The binder covered a surface made mostly of β-strands on a TusA family sulfurtransferase from Acinetobacter, where hydrophobic side chains lay among charged and polar ones. The binder was an antibody Fv. All structures and binding effects described here were predicted by computation, and none was measured.

Target sequence: MENMDLGRINLQGLRCPIPILRIKRMLKNNSDLKNLEVITDHLDVVKDIYLFCQKNEYGCVDQRINDTEFLIVIKI

Starting design: VH: QVQLVQSGAEVKKPGASVKVSCKAFGYTFNKYRIHWVRQAPGQGLEWVGWIDTGSGETNYAQKFQGRVTMTRDTSISTAYMELSRLRSDDTAVYYCARISVTRGLSVIWGQGTMVTVSS VL: DIQMTQSPSSVSASVGDRVTIACRASESIRDFFNWYQQRPGKAPQLLIYAASILASGVPSRFSGSGSGTDFTLTINSLQPEDFATYYCQQDKDDSWTFGGGTKLEIK

Numbering is sequential along each chain. Binder residues are marked VH or VL, and unmarked residues belong to the target. Each mutant was made from, and compared with, the best design so far, called the working design.

## Mutant 1: VL D91N

Swapping in VL D91N gave a stronger predicted binder, which became the working design. Both side chains at this CDR-L3 position hydrogen-bonded to the target's Gln63, so the contacts alone did not explain the gain. Shedding a negative charge near Asp62 may have helped.

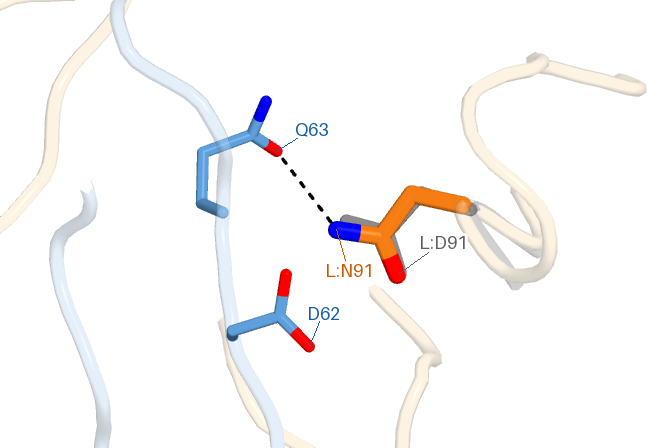
VL D91N beside Asp62 and Gln63, with the old side chain gray, the new one orange and target residues blue. In every panel, a dashed line is a polar contact in that particular model; a bond that most other predictions lack is treated as absent in the text.

## Mutant 2: VL D31W + Y49R

With VL D31W + Y49R, modelled binding ended up far worse. The tryptophan lay against Gly59, Val61 and Lys75 but gave up a salt bridge to Lys75. The arginine replaced tyrosine's hydrogen bond and packing at Glu37 with a salt bridge, yet brought positive charge near Arg8. Either exchange could have been costly.

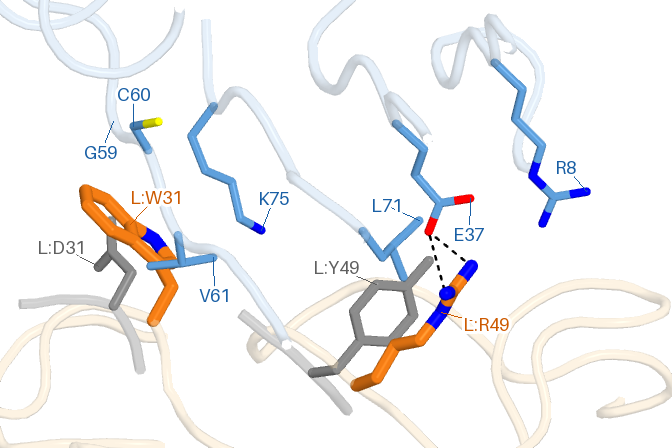
VL D31W + Y49R with target residues including Arg8, Glu37 and Lys75.

## Mutant 3: VL R30D + S52E

For predicted binding, VL R30D + S52E was beneficial, and both were kept. VL position 30 only grazed the target with either residue. In CDR-L2, glutamate turned serine's hydrogen bond to Lys75 into a salt bridge, a plausible but unisolated source of the gain. Elsewhere, new hydrogen bonds joined VL Asn34 to Gln63 and VL Asn91 to the Asp62 backbone.

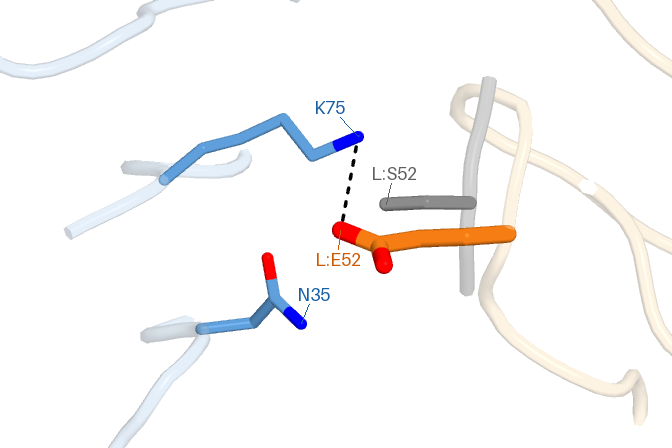
VL S52E beside Asn35 and Lys75.

## Mutant 4: VH R33N

Introducing VH R33N left a far weaker predicted binder. The CDR-H1 arginine had packed against Arg64 and Asn66, paired backbones with Ile65 and formed a salt bridge to Asp67. The mutant could not be placed reliably, perhaps because asparagine lacked that reach and charge.

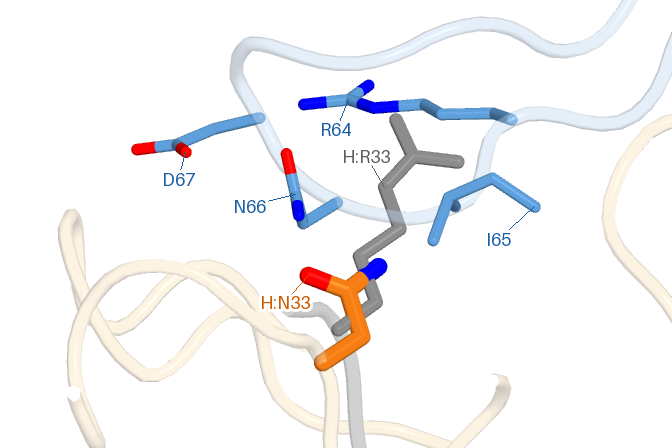
VH R33N beside Arg64, Ile65, Asn66 and Asp67.

## Mutant 5: VH G104S + VL N91D

As for VH G104S + VL N91D, computed binding was far worse, with no dependable pose. The CDR-H3 glycine had bonded to Arg8 through its backbone, where a side chain might not fit. The VL mutation restored an aspartate already seen to be less favorable.

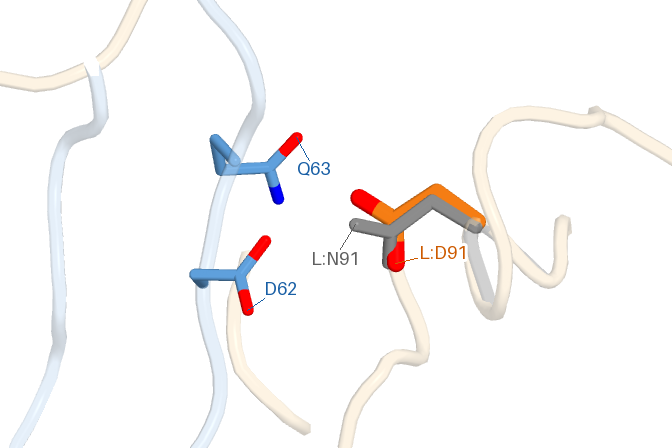
VL N91D near Asp62 and Gln63, laid onto the earlier design's pose.

## Mutant 6: VL Y49M + A50V

VL Y49M + A50V was predicted to be highly detrimental, and the binding geometry became uncertain. Methionine could not reproduce the framework tyrosine's hydrogen bond to Glu37. Valine may have crowded the spot where alanine had touched Val73 and bonded through its backbone to Lys75.

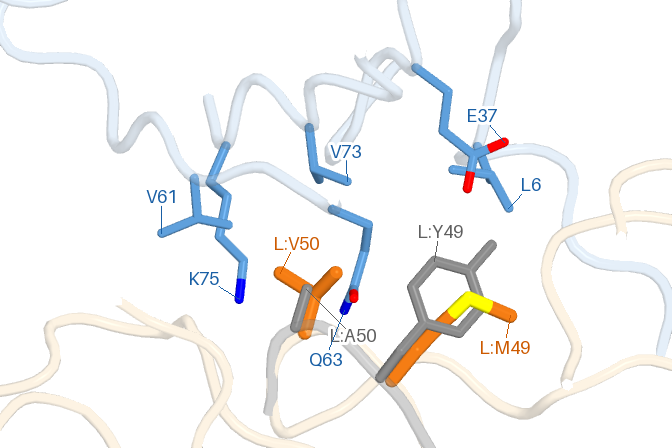
VL Y49M + A50V near Glu37, Val73 and Lys75, superimposed on the earlier pose.

## Mutant 7: VH D52R

Substituting VH D52R made the predicted binding far weaker. Despite their like charges, this CDR-H2 aspartate had hydrogen-bonded to the backbone of Asp67. Arginine gained a salt bridge to Asp67 but approached Arg64, and the backbone bond between VH Arg33 and Ile65 disappeared. Local fit apparently mattered more than charge pairing.

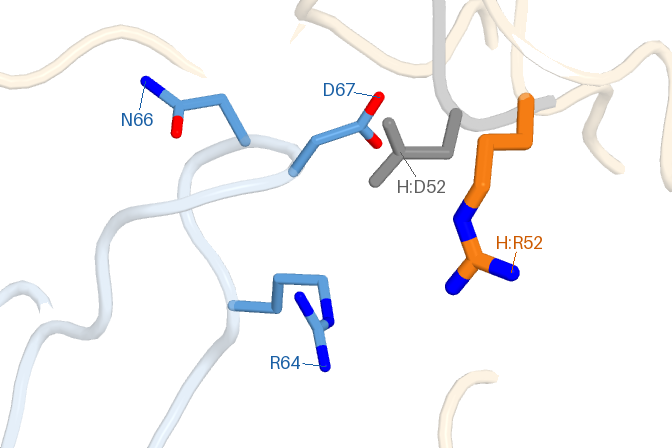
VH D52R beside Arg64, Asn66 and Asp67.

## Mutant 8: VL I53K

With VL I53K, the design was expected to bind far worse, and no convincing complex emerged. Isoleucine had rested against Leu6 and Asn35, a partly hydrophobic site that probably suited a charged lysine poorly.

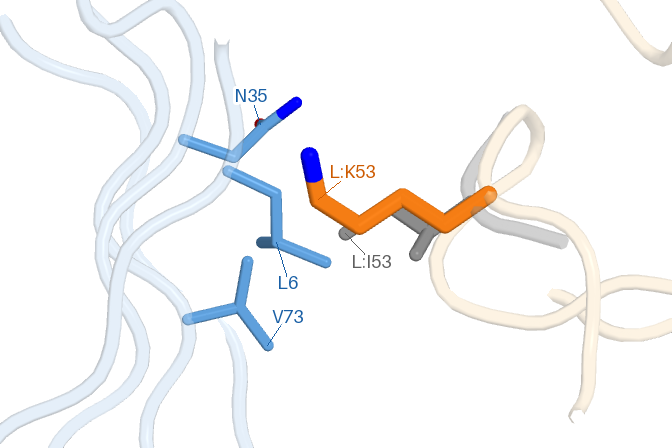
VL I53K near Leu6, Asn35 and Val73, overlaid on the earlier pose.

## Mutant 9: VH V101E + VL D30Y

For modelled binding, VH V101E + VL D30Y was detrimental. Glutamate kept valine's backbone bond to Arg8 and its contact with Ile65 but lost Leu71, and neighboring VH Ile99 and VH Leu105 also lost packing. The tyrosine made no lasting contact, so charge on a hydrophobic patch seemed the likelier cause.

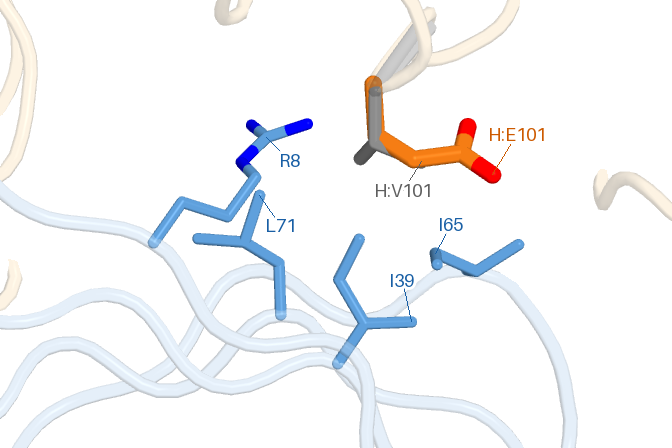
VH V101E among Arg8, Ile39, Ile65 and Leu71.

## Mutant 10: VH R33D + VL F32I

Swapping in VH R33D + VL F32I produced a far weaker predicted binder with no trustworthy placement. One mutation reversed the charge that had paired with Asp67, while the other removed a CDR-L1 aromatic ring from Val61 and Asp62.

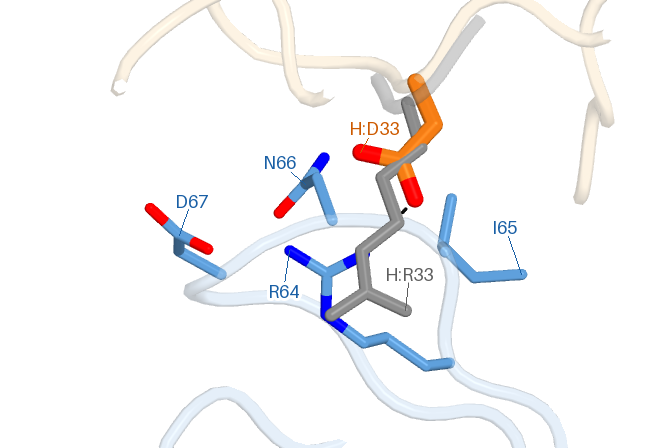
VH R33D with the target stretch from Arg64 to Asp67.

## Mutant 11: VH R33D

With VH R33D alone, computed binding ended up worse. Aspartate preserved the backbone bond to Ile65 and formed a salt bridge to Arg64 instead of Asp67, while CDR-H2 lost contacts with Asn66 and Asp67. The milder decline than in mutant 10 suggested that VL Phe32 also mattered.

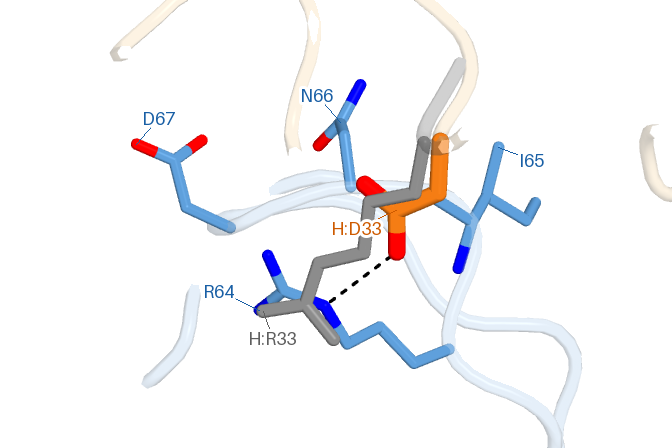
VH R33D beside Arg64, Ile65, Asn66 and Asp67.

## Mutant 12: VH G104W + VL N91L

VH G104W + VL N91L was severely detrimental to predicted binding and left the pose unresolved. Tryptophan may have been too bulky where glycine's backbone had met Arg8, and leucine could not supply asparagine's hydrogen bonds to Asp62 and Gln63.

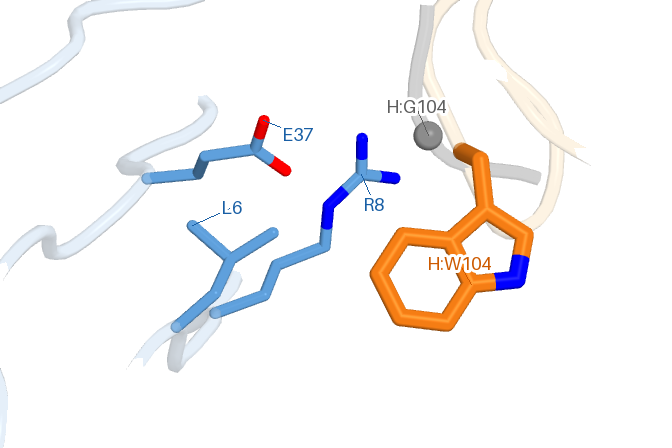
VH G104W near Leu6, Arg8 and Glu37, laid onto the earlier pose.

## Mutant 13: VH D52R + G104E

Introducing VH D52R + G104E gave a much weaker modelled binder, again without a reliable pose. The arginine had already been damaging alone, so the cost of replacing the glycine beside Arg8 could not be judged.

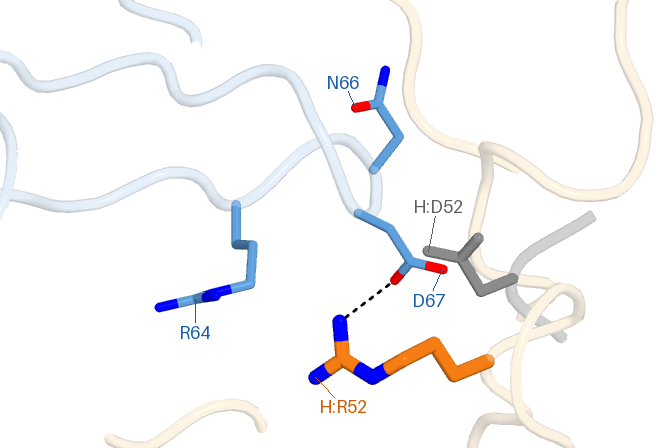
VH D52R with Arg64, Asn66 and Asp67.

## Mutant 14: VH E57R + VL E52D

As for VH E57R + VL E52D, the design was predicted to bind better, and both were carried forward. In CDR-H2, arginine turned a like-charge encounter with Asp67 into packing and a salt bridge. The shorter VL aspartate still paired with Lys75, although VL Asp31 lost its bridge to that lysine and VH Lys31 lost one to Glu69. Relieved repulsion may have helped, but neither mutation was tested alone.

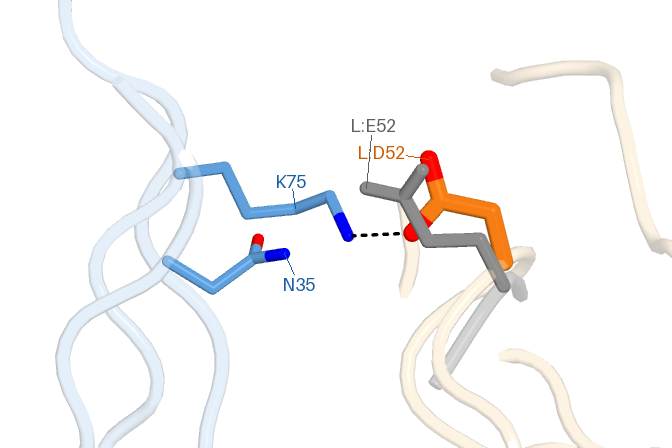
VL E52D beside Asn35 and Lys75.

## Mutant 15: VH D52N + VL N91D

For computed binding, VH D52N + VL N91D was strongly detrimental. The VH asparagine only brushed Asn66 and Asp67, losing aspartate's bond to the target backbone. The VL aspartate held Gln63 but released the Asp62 backbone. Both mutations conserved size, which pointed to charge and hydrogen bonding as the cause.

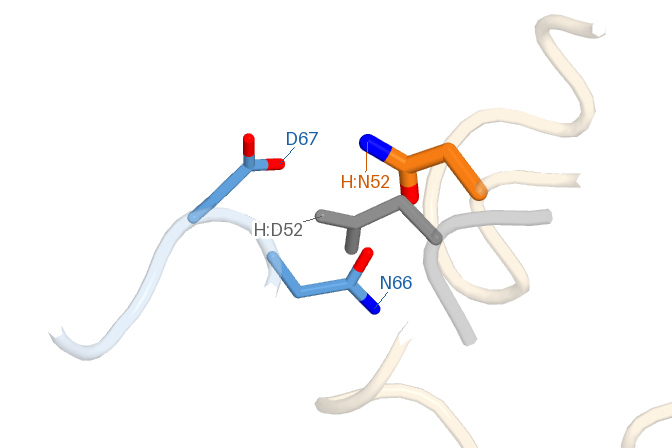
VH D52N beside Asn66 and Asp67.

## Mutant 16: VH K31N + VL D94W

Substituting VH K31N + VL D94W left a far weaker predicted binder. VH position 31 kept its backbone bond to Asn66. In CDR-L3, tryptophan scarcely reached Arg64, so losing aspartate's salt bridge there was the more likely explanation.

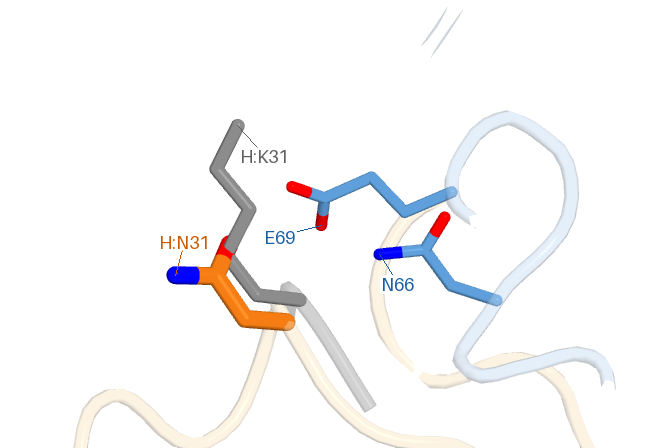
VH K31N beside Asn66 and Glu69.

## Mutant 17: VH R57G + VL D52N

With VH R57G + VL D52N, the mutant was expected to bind about as well as before, and the working design stood. Glycine abandoned the salt bridge to Asp67, and asparagine reduced the one to Lys75 to a hydrogen bond. VL Asp31 regained its bridge to Lys75, possibly compensating.

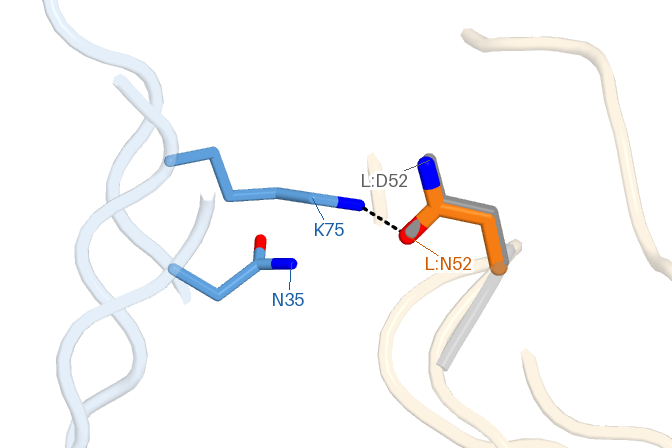
VL D52N beside Asn35 and Lys75.

## Mutant 18: VH D52I + VL D94N

VH D52I + VL D94N was highly detrimental to modelled binding. Isoleucine touched Asp67 without bonding to its backbone, and asparagine lost the salt bridge to Arg64. VH Arg33 also let go of Ile65 and Asp67, suggesting that these neighboring contacts depended on one another.

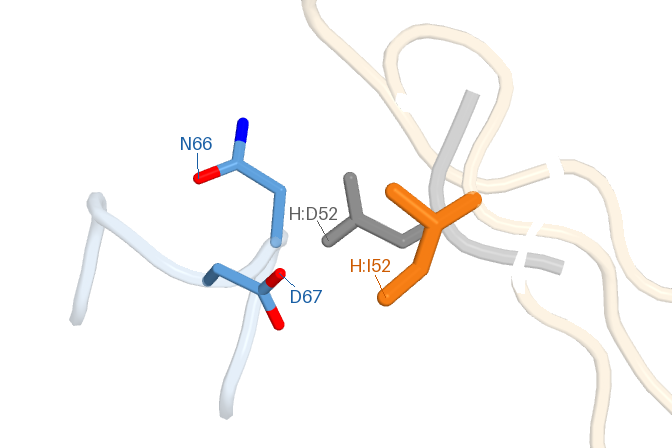
VH D52I beside Asn66 and Asp67.

## The final design

Mutant 14 was the best overall, with a confidently modelled interface and far better predicted binding than the start. It carried VH E57R and VL R30D + S52D + D91N.

Final sequence: VH: QVQLVQSGAEVKKPGASVKVSCKAFGYTFNKYRIHWVRQAPGQGLEWVGWIDTGSGRTNYAQKFQGRVTMTRDTSISTAYMELSRLRSDDTAVYYCARISVTRGLSVIWGQGTMVTVSS VL: DIQMTQSPSSVSASVGDRVTIACRASESIDDFFNWYQQRPGKAPQLLIYAADILASGVPSRFSGSGSGTDFTLTINSLQPEDFATYYCQQNKDDSWTFGGGTKLEIK

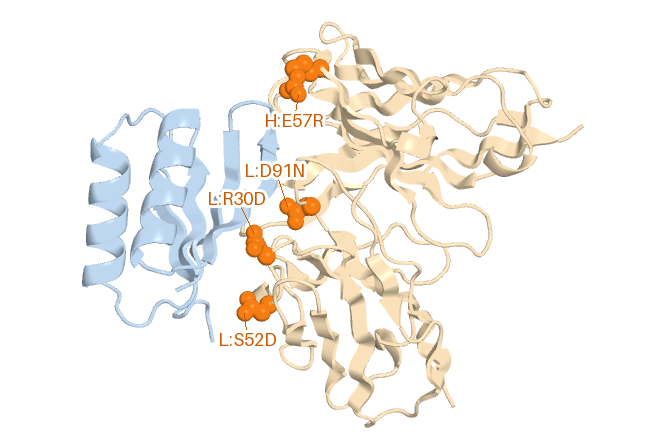
The final complex, with the target pale blue, the binder pale orange and side chains that differ from the start as orange spheres.

## What this target wanted

The predictions favored a close polar fit from Asp62 to Asp67. Single mutations supported arginine at VH 33, aspartate at VH 52 and neutral asparagine at VL 91, while paired ones suggested aspartate at VL 94. The nonpolar surface favored VL Ile53 and, less directly, VH Val101 and VL Phe32. Tyrosine at VL 49 and small residues at VL 50 and VH 104 also seemed worth keeping, though they were changed only in pairs.

Arginine at VH 57 and an acid at VL 52 complemented Asp67 and Lys75, but could be replaced together at little predicted cost. The predictions argued against putting charge on hydrophobic contacts, adding bulk where the binder's backbone met the target, and trading a backbone hydrogen bond for a tempting salt bridge.